Comparing antibody variants against a bacterial acetyltransferase

The target is [ribosomal protein bS18]-alanine N-acetyltransferase from Alphaproteobacteria: MRLEVLHIAHSEMIAHLHKESFDENWSIQAFADLVGLPATFGFMAHLQDQPAGFILCQGDEVEAEIITIATSPDFRRQGLAKALLRQACEKTKRMFLEVDEMNKGAIVFYKTMGFSQIARRKNYYTHSKAPKTDALVMERKND

The starting binder is an antibody Fv of 226 residues: VH: QVQLVQSGAEVKKPGASVKVSCKAFGYISLFALTHWVRQAPGQGLEWVGWIKPATGNTNYAQKFQGRVTMTRDTSISTAYMELSRLRSDDTAVYYCARDTLTTGALIIWGQGTMVTVSS VL: DIQMTQSPSSVSASVGDRVTIACRASESIGNKLNWYQQRPGKAPQLLIYAASNLQSGVPSRFSGSGSGTDFTLTINSLQPEDFATYYCQQNYYSTWTFGGGTKLEIK

Modelled complex:
């Protein structure tokens, strides 16, 4: 597993990885715009010389937010998300995220990584075939 | 250091549409929501809705559902609110504002955009 | 929809007075209640978040209290710059609601 700093040239690759993991689609240009912002930082993970995942964050050395994290379905359960998250958390003293209350696997993962819930946004996520769900706001302090 | 700058005043006829812009300068978290709040002359504040710039997800007040569309263009750090089928009681100052994850409150406000709907 | 009811709708007071403004939610909202000040011709400004937390840069004469359905904004030792309209706002749901406002006028 090889981690590298996210660069604007990765925008097409991370758009592809994101599309494989989520129903919502962010365009290549949307990712290029995000990665190009001064406060954006992140990492790309490679496994067997193939792009396998990424994390995209926004903030500074004091506070940052995880904008998105995605791993290729082909390389799941190989510690990619853990490695990406650990690397990103080294860049800031406090990391925040939002996660769907129904995403039990992600919630368990973030708690294992040292995140705790600090807030809830009720009826935040809209679903085409189901009722709205809450977002959990979680924080990790990275002393 | 963050500033929100809105587009200029608009005068519209009933039945028309208006699109107000809100450009952010300085650091803006993409997970912070951009809210739109309006205020008719001499009246109180009325929440219109929010958009999450990172994802484009929206949530609108029931009163505006079907008439309001919020969009954004992250390449120029700009959010938009479009209100259609305008009526005279849509005459108001329209504000954009940004929240934070930690407060859940509107800490940064735009200067407001006056929209006048008259025949 | 959560209705937010403010009282009084207006109040006259003198510099140095203590003023209290009430806000009632139509259902329990925990501590998810914010207070804003709006001076004439200006955009609103945040005063208090999460019922009782003072926003950075807000004078200590402002304080908030309450939880559930009943909330209070208190201004101790009123100053000339405090003559404005005050709004409560709930953020319990992702669909927000403002109170009707309380106009504070100089006597």
């Amino acid at each position: 597993m090889r981690l590298e700093v996210l660069h604007i040239a990765h925008s097409e690759m991370i758009a592809h990885l994101h599309k494989e993991s989520f129903d919502e689609n962010w365009s290549i240009q949307a990712f290029a715009d995000l990665v190009g912002l001064p406060a954006t930082f992140g990492f790309m993970a490679h496994l067997q010389d193939q792009p396998a995942g990424f994390i995209l964050c926004q903030g500074d050395e004091v506070e940052a937010e995880i904008i998105t994290i995605a791993t290729s379905p082909d390389f799941r359960r190989q510690g990619l998300a853990k490695a990406l998250l650990r690397q990103a958390c080294e860049k800031t003293k406090r990391m925040f995220l939002e996660v769907d209350e129904m995403n039990k696997g992600a919630i368990v993962f973030y708690k294992t990584m040292g995140f705790s819930q600090i807030a809830r946004r009720k009826n935040y996520y809209t679903h085409s075939k189901a009722p709205k769900t809450d977002a959990l706001v979680m924080e990790r302090k990275n002393d | 250091q963050v500033q929100l700058v809105q587009s200029g005043a608009e005068v519209k006829k009933p039945g028309a549409s208006v699109k107000v812009s809100c450009k952010a300068f300085g650091y803006i978290s993409l997970f912070a929501l951009t809210h739109w709040v309006r205020q008719a002359p001499g009246q109180g504040l009325e929440w219109v809705g929010w958009i999450k710039p990172a994802t484009g997800n929206t949530n609108y007040a029931q009163k505006f559902q079907g008439r309001v569309t919020m969009t954004r263009d992250t390449s120029i750090s700009t959010a938009y609110m479009e209100l259609s089928r305008l009526r005279s009681d849509d005459t108001a100052v329209y504000y954009c504002a940004r929240d934070t994850l930690t407060t859940g409150a509107l800490i940064i406000w735009g200067q407001g955009t006056m929209v006048t709907v008259s025949s | 929809d959560i209705q937010m009811t403010q009282s009084p709708s207006s109040v006259s007071a003198s510099v140095g007075d203590r003023v209290t403004i009430a806000c009632r939610a139509s259902e329990s909202i925990g501590n998810k209640l914010n207070w804003y000040q709006q001076r004439p011709g200006k955009a609103p400004q945040l005063l208090i978040y999460a019922a009782s937390n003072l926003q950075s840069g807000v004078p200590s004469r402002f304080s908030g209290s309450g939880s559930g359905t009943d909330f209070t904004l208190t201004i101790n030792s009123l100053q000339p710059e405090d003559f404005a309209t005050y709004y409560c706002q709930q953020n319990y749901y992702s669909t927000w609601t403002f109170g009707g406002g309380t106009k504070l006028e100089i006597k």

The site spans target strands carrying Q58, E65, I67, E98, R121 and V137, a helix carrying D33 and L34, and loops that include W26, L37 and K122 to Y125. Numbering is sequential along each chain, without an antibody scheme, and binder residues are marked VH or VL. All structures and outcomes here are computed predictions, untested by experiment.

Each design mutates the parent, meaning the best variant so far. The first parent is the starting Fv, which cannot be placed reliably on the target.

The binder with VH L101->N/VL S94->Q is a weaker predicted hit than the parent. The mutations put amide side chains into CDR-H3 and CDR-L3. Neither design has a dependable pose, so contacts cannot explain the difference.

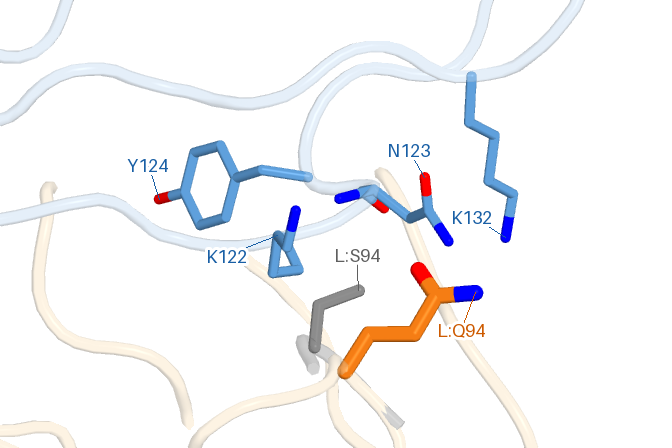
VL S94->Q is shown with target K122, N123 and Y124, with the old side chain gray, the new one orange and target residues blue. Here and below, any dashes link polar atoms that lie close in one sampled model; the text follows the consensus of the predictions, so the two can differ.

VH S29->G/VL S94->H is, in summary, a predicted setback. CDR-H1 loses a hydroxyl and gains flexibility, while CDR-L3 takes on a ring. The pose remains uncertain, and the two effects cannot be separated.

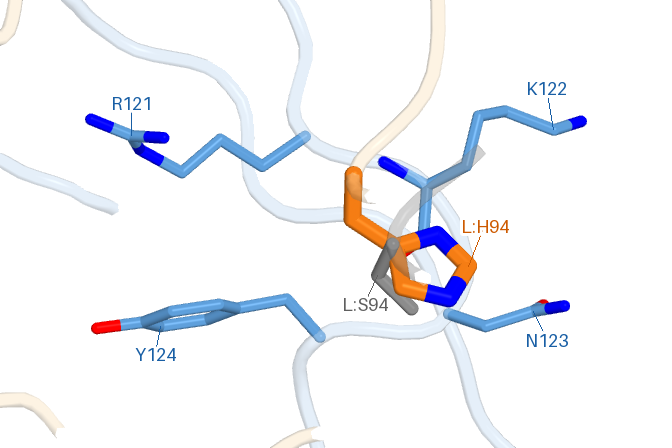
VL S94->H is shown with target R121, K122, N123 and Y124.

All told, the VL Y92->T variant is predicted to bind more weakly. A short, branched side chain replaces an aromatic one in CDR-L3. The ring may supply useful surface, but there is no reliable pose to confirm it.

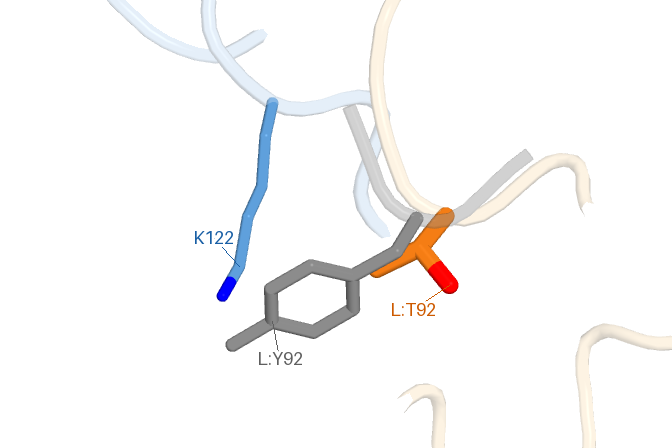
VL Y92->T is shown with target K122.

With VH K52->L/VH D99->W, the binder is modelled as a weaker hit than the parent. Charged residues in CDR-H2 and CDR-H3 both become hydrophobic, and the Fv still finds no convincing position.

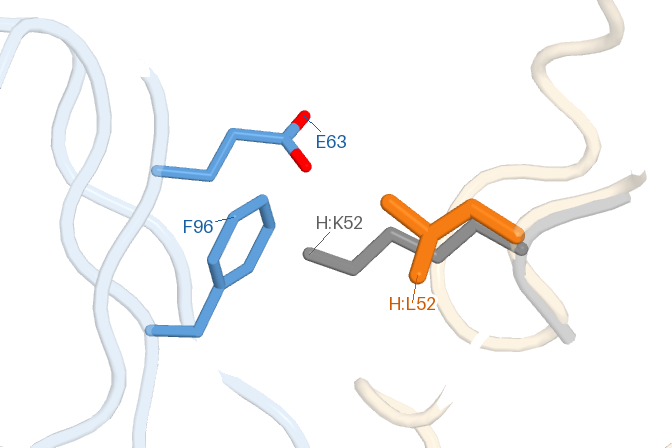
VH K52->L is shown with target E63 and F96, the old binder overlaid on the new pose.

The prediction for VH L33->Q/VL S94->D is a setback. A CDR-H1 leucine turns polar and CDR-L3 gains a negative charge. With the placement unresolved, neither change can be tied to a contact.

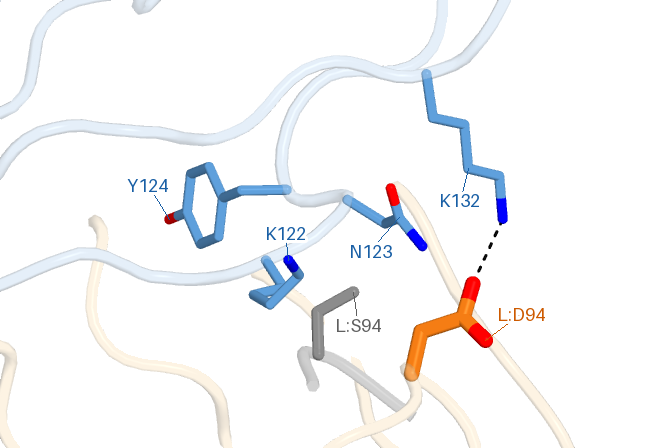
VL S94->D is shown with target K122, N123, Y124 and K132.

Overall, the VH L33->A variant is expected to bind more weakly. This mutation alone trims the leucine to a methyl group. Together with the glutamine design, it suggests that a sizeable nonpolar side chain is useful here, though the pose is still in doubt.

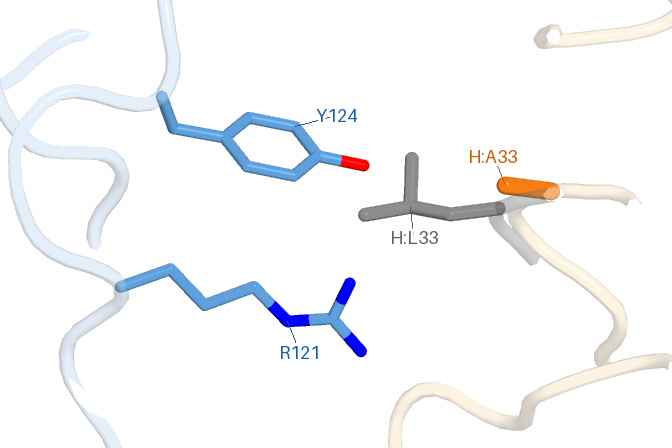
VH L33->A is shown with target R121 and Y124.

The binder carrying VH L30->I/VH L33->G is a weaker computed hit than the parent. Removing the VH L33 side chain may cost what trimming it does, but the nearby isoleucine could also contribute. No trustworthy pose emerges, and the starting Fv remains the parent.

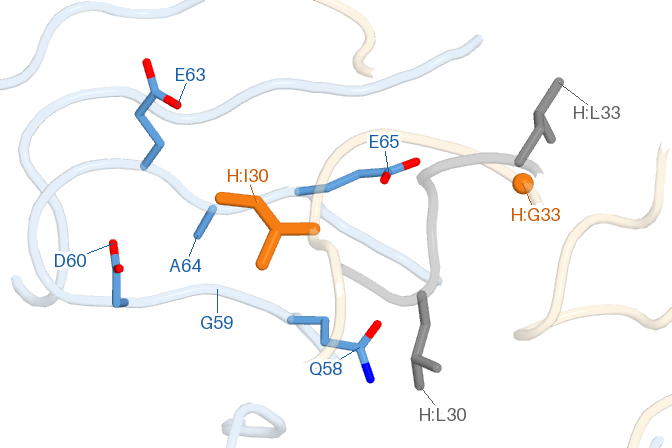
VH L30->I/VH L33->G is shown with target Q58, D60, E63 and E65, the old binder overlaid on the new pose.

In sum, VH K52->F is a predicted setback. A flexible, positive side chain gives way to a neutral ring. As with leucine at this position, the lost charge may matter, although the geometry is too uncertain to identify a partner.

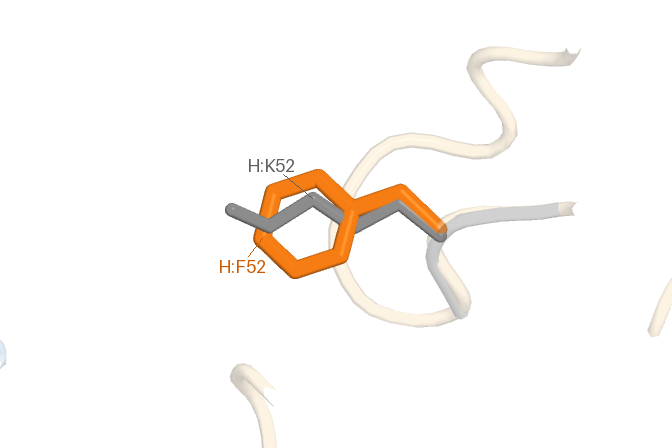
VH K52->F is shown with the old binder overlaid on the new pose and no target residue near enough to draw.

Taken together, VL Y92->H/VL Y93->N gives stronger predicted binding. The Fv now adopts a credible pose, in which VL N93 rests against target K122 and VL H92 just grazes it. Replacing adjacent tyrosines with smaller polar residues may help CDR-L3 fit this target loop, but neither mutation can take the credit alone. Both pass into the new parent.

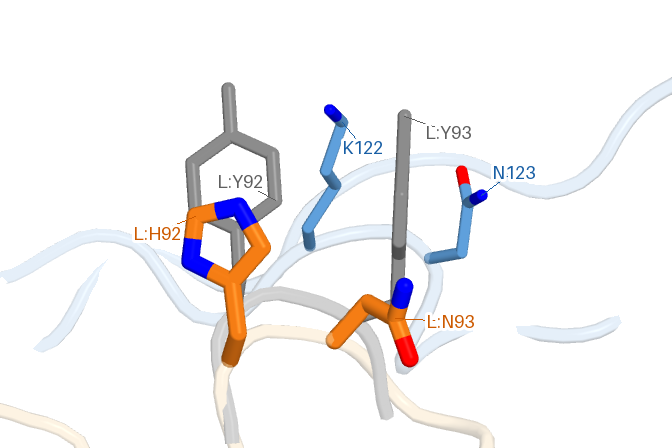
VL Y92->H/VL Y93->N is shown with target K122 and N123.

The binder with VH F31->L is a far stronger predicted hit than the parent. The CDR-H1 phenylalanine lies against target I67 and E98, whereas leucine keeps I67 and meets E65 instead. Leucine is still hydrophobic but smaller and more flexible, so it probably fits this strand surface better. The gain comes even though VL S94 loses its packing against target N123. This design becomes the parent.

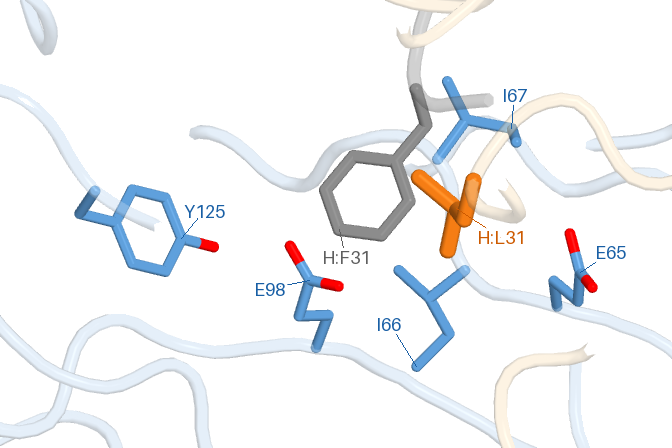
VH F31->L is shown with target E65, I67 and E98.

VH S29->R/VH D99->E amounts to a computed setback. VH S29 hydrogen-bonds to target E65, while arginine leans on that residue and forms a salt bridge with target E63. VH E99 keeps the aspartate's salt bridge to target R121.

Elsewhere, the VH L30 backbone, VH T55 and VL N93 gain contacts with target E65, W26 and N123, respectively. However, VL N93 leaves target K122, and hydrogen bonds disappear from VL S94 to the target N123 backbone and from VL W96 to target Y124. The longer side chains may unsettle CDR-L3 from a distance, so an added salt bridge has to be judged against the whole interface.

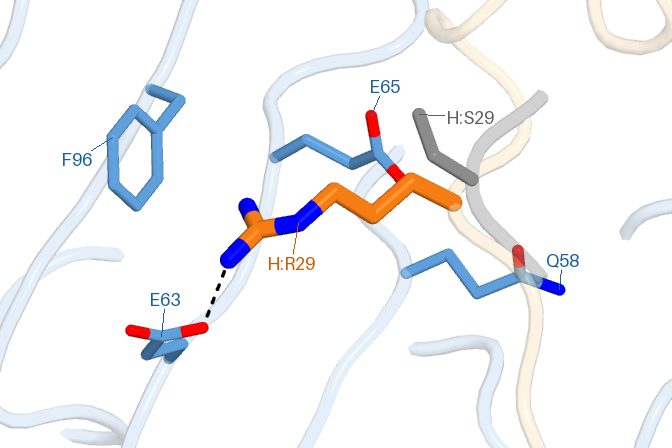
VH S29->R is shown with target Q58, E63, E65 and F96.

All told, the VH L31->V/VH L101->W variant is predicted to bind far more weakly. Valine keeps target E65 but no longer reaches I67. Where VH L101 only brushes the target, tryptophan presses against target E65, F96, L97, E98 and V137, and its backbone hydrogen-bonds to target R121.

New hydrogen bonds also form to target Q58, K122 and N123, but CDR-L3 suffers the same losses as in the previous design. The tryptophan's broad contact does not ensure a better fit. Its bulk, the valine's short reach, or both could be responsible.

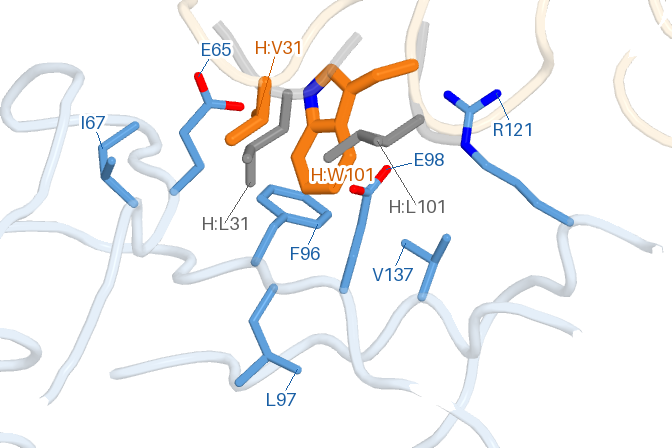
VH L31->V/VH L101->W is shown with target E65, I67, F96, E98, R121 and V137.

With VH D99->Y, the binder is a far weaker predicted hit than the parent. The CDR-H3 aspartate pairs with target R121, and with tyrosine in its place the Fv can no longer be positioned reliably. Glutamate preserves both the bridge and a pose, which suggests that a negative charge here anchors the interface. Tyrosine's size may add to the damage.

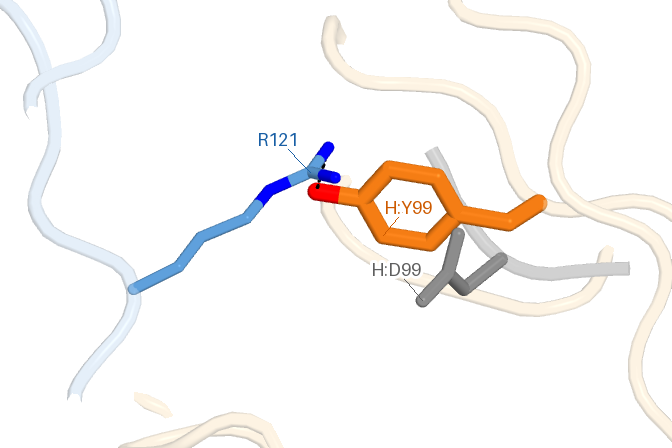
VH D99->Y is shown with target R121.

The computed verdict on VH L101->D is a large setback. Leucine lightly touches target E65, E98, R121 and V137, while aspartate retains only a faint contact with R121. The pose shifts, separating VH Y27, S29 and L31 from target Q58, E65 and I67, respectively. VH L31 finds target F96 and R121, and VH K52 pairs with target E65, but these do not compensate. Repulsion from the nearby target glutamates is a plausible cause.

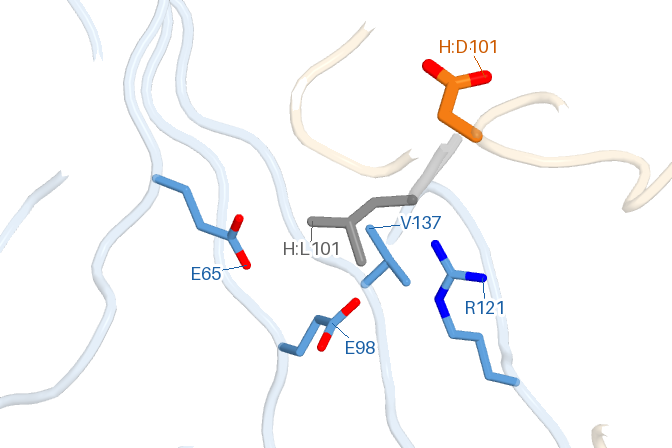
VH L101->D is shown with target E65, E98, R121 and V137.

On balance, the VL N93->F variant is expected to bind far more weakly. Asparagine sits against target K122, which phenylalanine hardly meets. VL S94 and VL W96 both lose their hold on target Y124, although VH K52 gains a hydrogen bond to it and VH L31 adds contacts with target E65 and E98. Since the starting Fv has tyrosine at VL 93, the likely lesson is that an aromatic ring there seats CDR-L3 poorly.

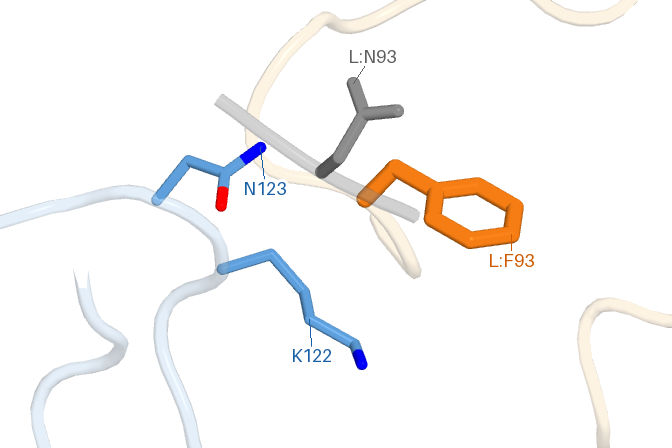
VL N93->F is shown with target K122 and N123.

The binder with VH A54->V/VL H92->Y is a stronger predicted hit than the parent. In CDR-H2, alanine only skims target W26, while valine nestles against W26 and L34, a hydrophobic patch suited to its extra methyl groups. VL 92 returns to its starting tyrosine, turning a glancing contact with target K122 into firm packing. VH T55 also meets target W26, and the VH L30 backbone hydrogen-bonds to target Q58. Either mutation or both may supply the gain, and both enter the new parent.

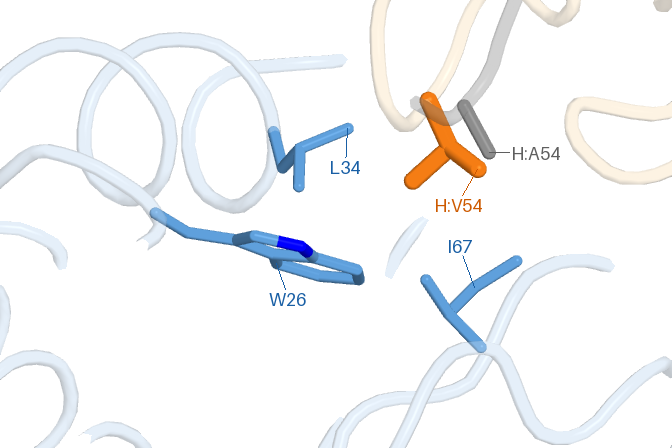
VH A54->V is shown with target W26, L34 and I67.

In summary, VL K32->W/VL Y92->Q is a large predicted setback. In the parent, VL K32 in CDR-L1 grazes target R120 and VL Y92 lies against target K122. Neither replacement keeps a stable contact. VL S94 and VL W96 also release target Y124, while VH K52 engages it and VH L31 reaches target E98. Losing the tyrosine may matter, as the earlier threonine suggests, but the tryptophan's share is unknown. The parent is kept.

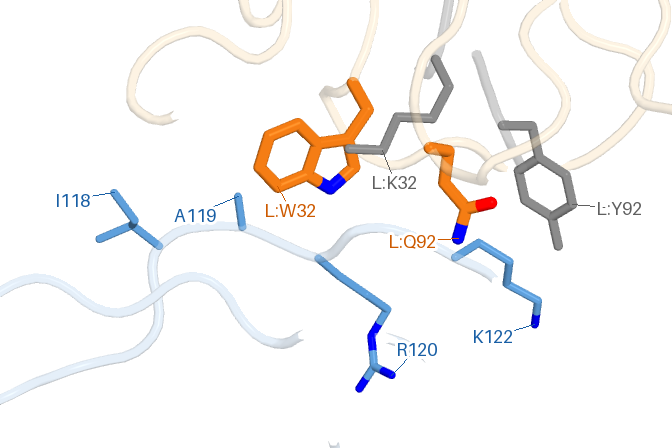
VL K32->W/VL Y92->Q is shown with target I118, R120 and K122.

The best design overall carries VH F31->L/VH A54->V/VL Y93->N: VH: QVQLVQSGAEVKKPGASVKVSCKAFGYISLLALTHWVRQAPGQGLEWVGWIKPVTGNTNYAQKFQGRVTMTRDTSISTAYMELSRLRSDDTAVYYCARDTLTTGALIIWGQGTMVTVSS VL: DIQMTQSPSSVSASVGDRVTIACRASESIGNKLNWYQQRPGKAPQLLIYAASNLQSGVPSRFSGSGSGTDFTLTINSLQPEDFATYYCQQNYNSTWTFGGGTKLEIK

It ranks far above the starting Fv in the predictions, and its interface is modelled with moderate confidence.

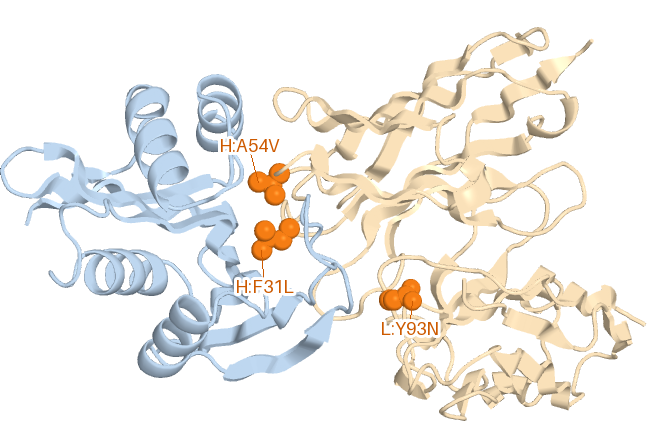
The whole final complex is shown with the target pale blue, the binder pale orange and the side chains that differ from the start as orange spheres.

Against this target, the predictions favor medium-sized aliphatic side chains on the hydrophobic patches: VH L31 at target I67, supported by VH L30, and VH L33 at target Y124. VH V54 suits target W26 and L34, though it is not tested alone. The favored design also matches charges, with VH D99 opposite target R121 and VH K52 opposite target E98, while the small VH S29 hydrogen-bonds to target E65.

In CDR-L3, the predictions favor tyrosine at VL 92 and a compact asparagine at VL 93, both against target K122, with VL S94 and VL W96 hydrogen-bonding to the target loop from K122 to Y124. They disfavor aromatic rings at VH 31, VH 52, VH 99 and VL 93, a truncated VH L33, and an acid in place of the leucine at VH 101. They also weigh against designs that gain contacts elsewhere while giving up the bond between VL W96 and target Y124.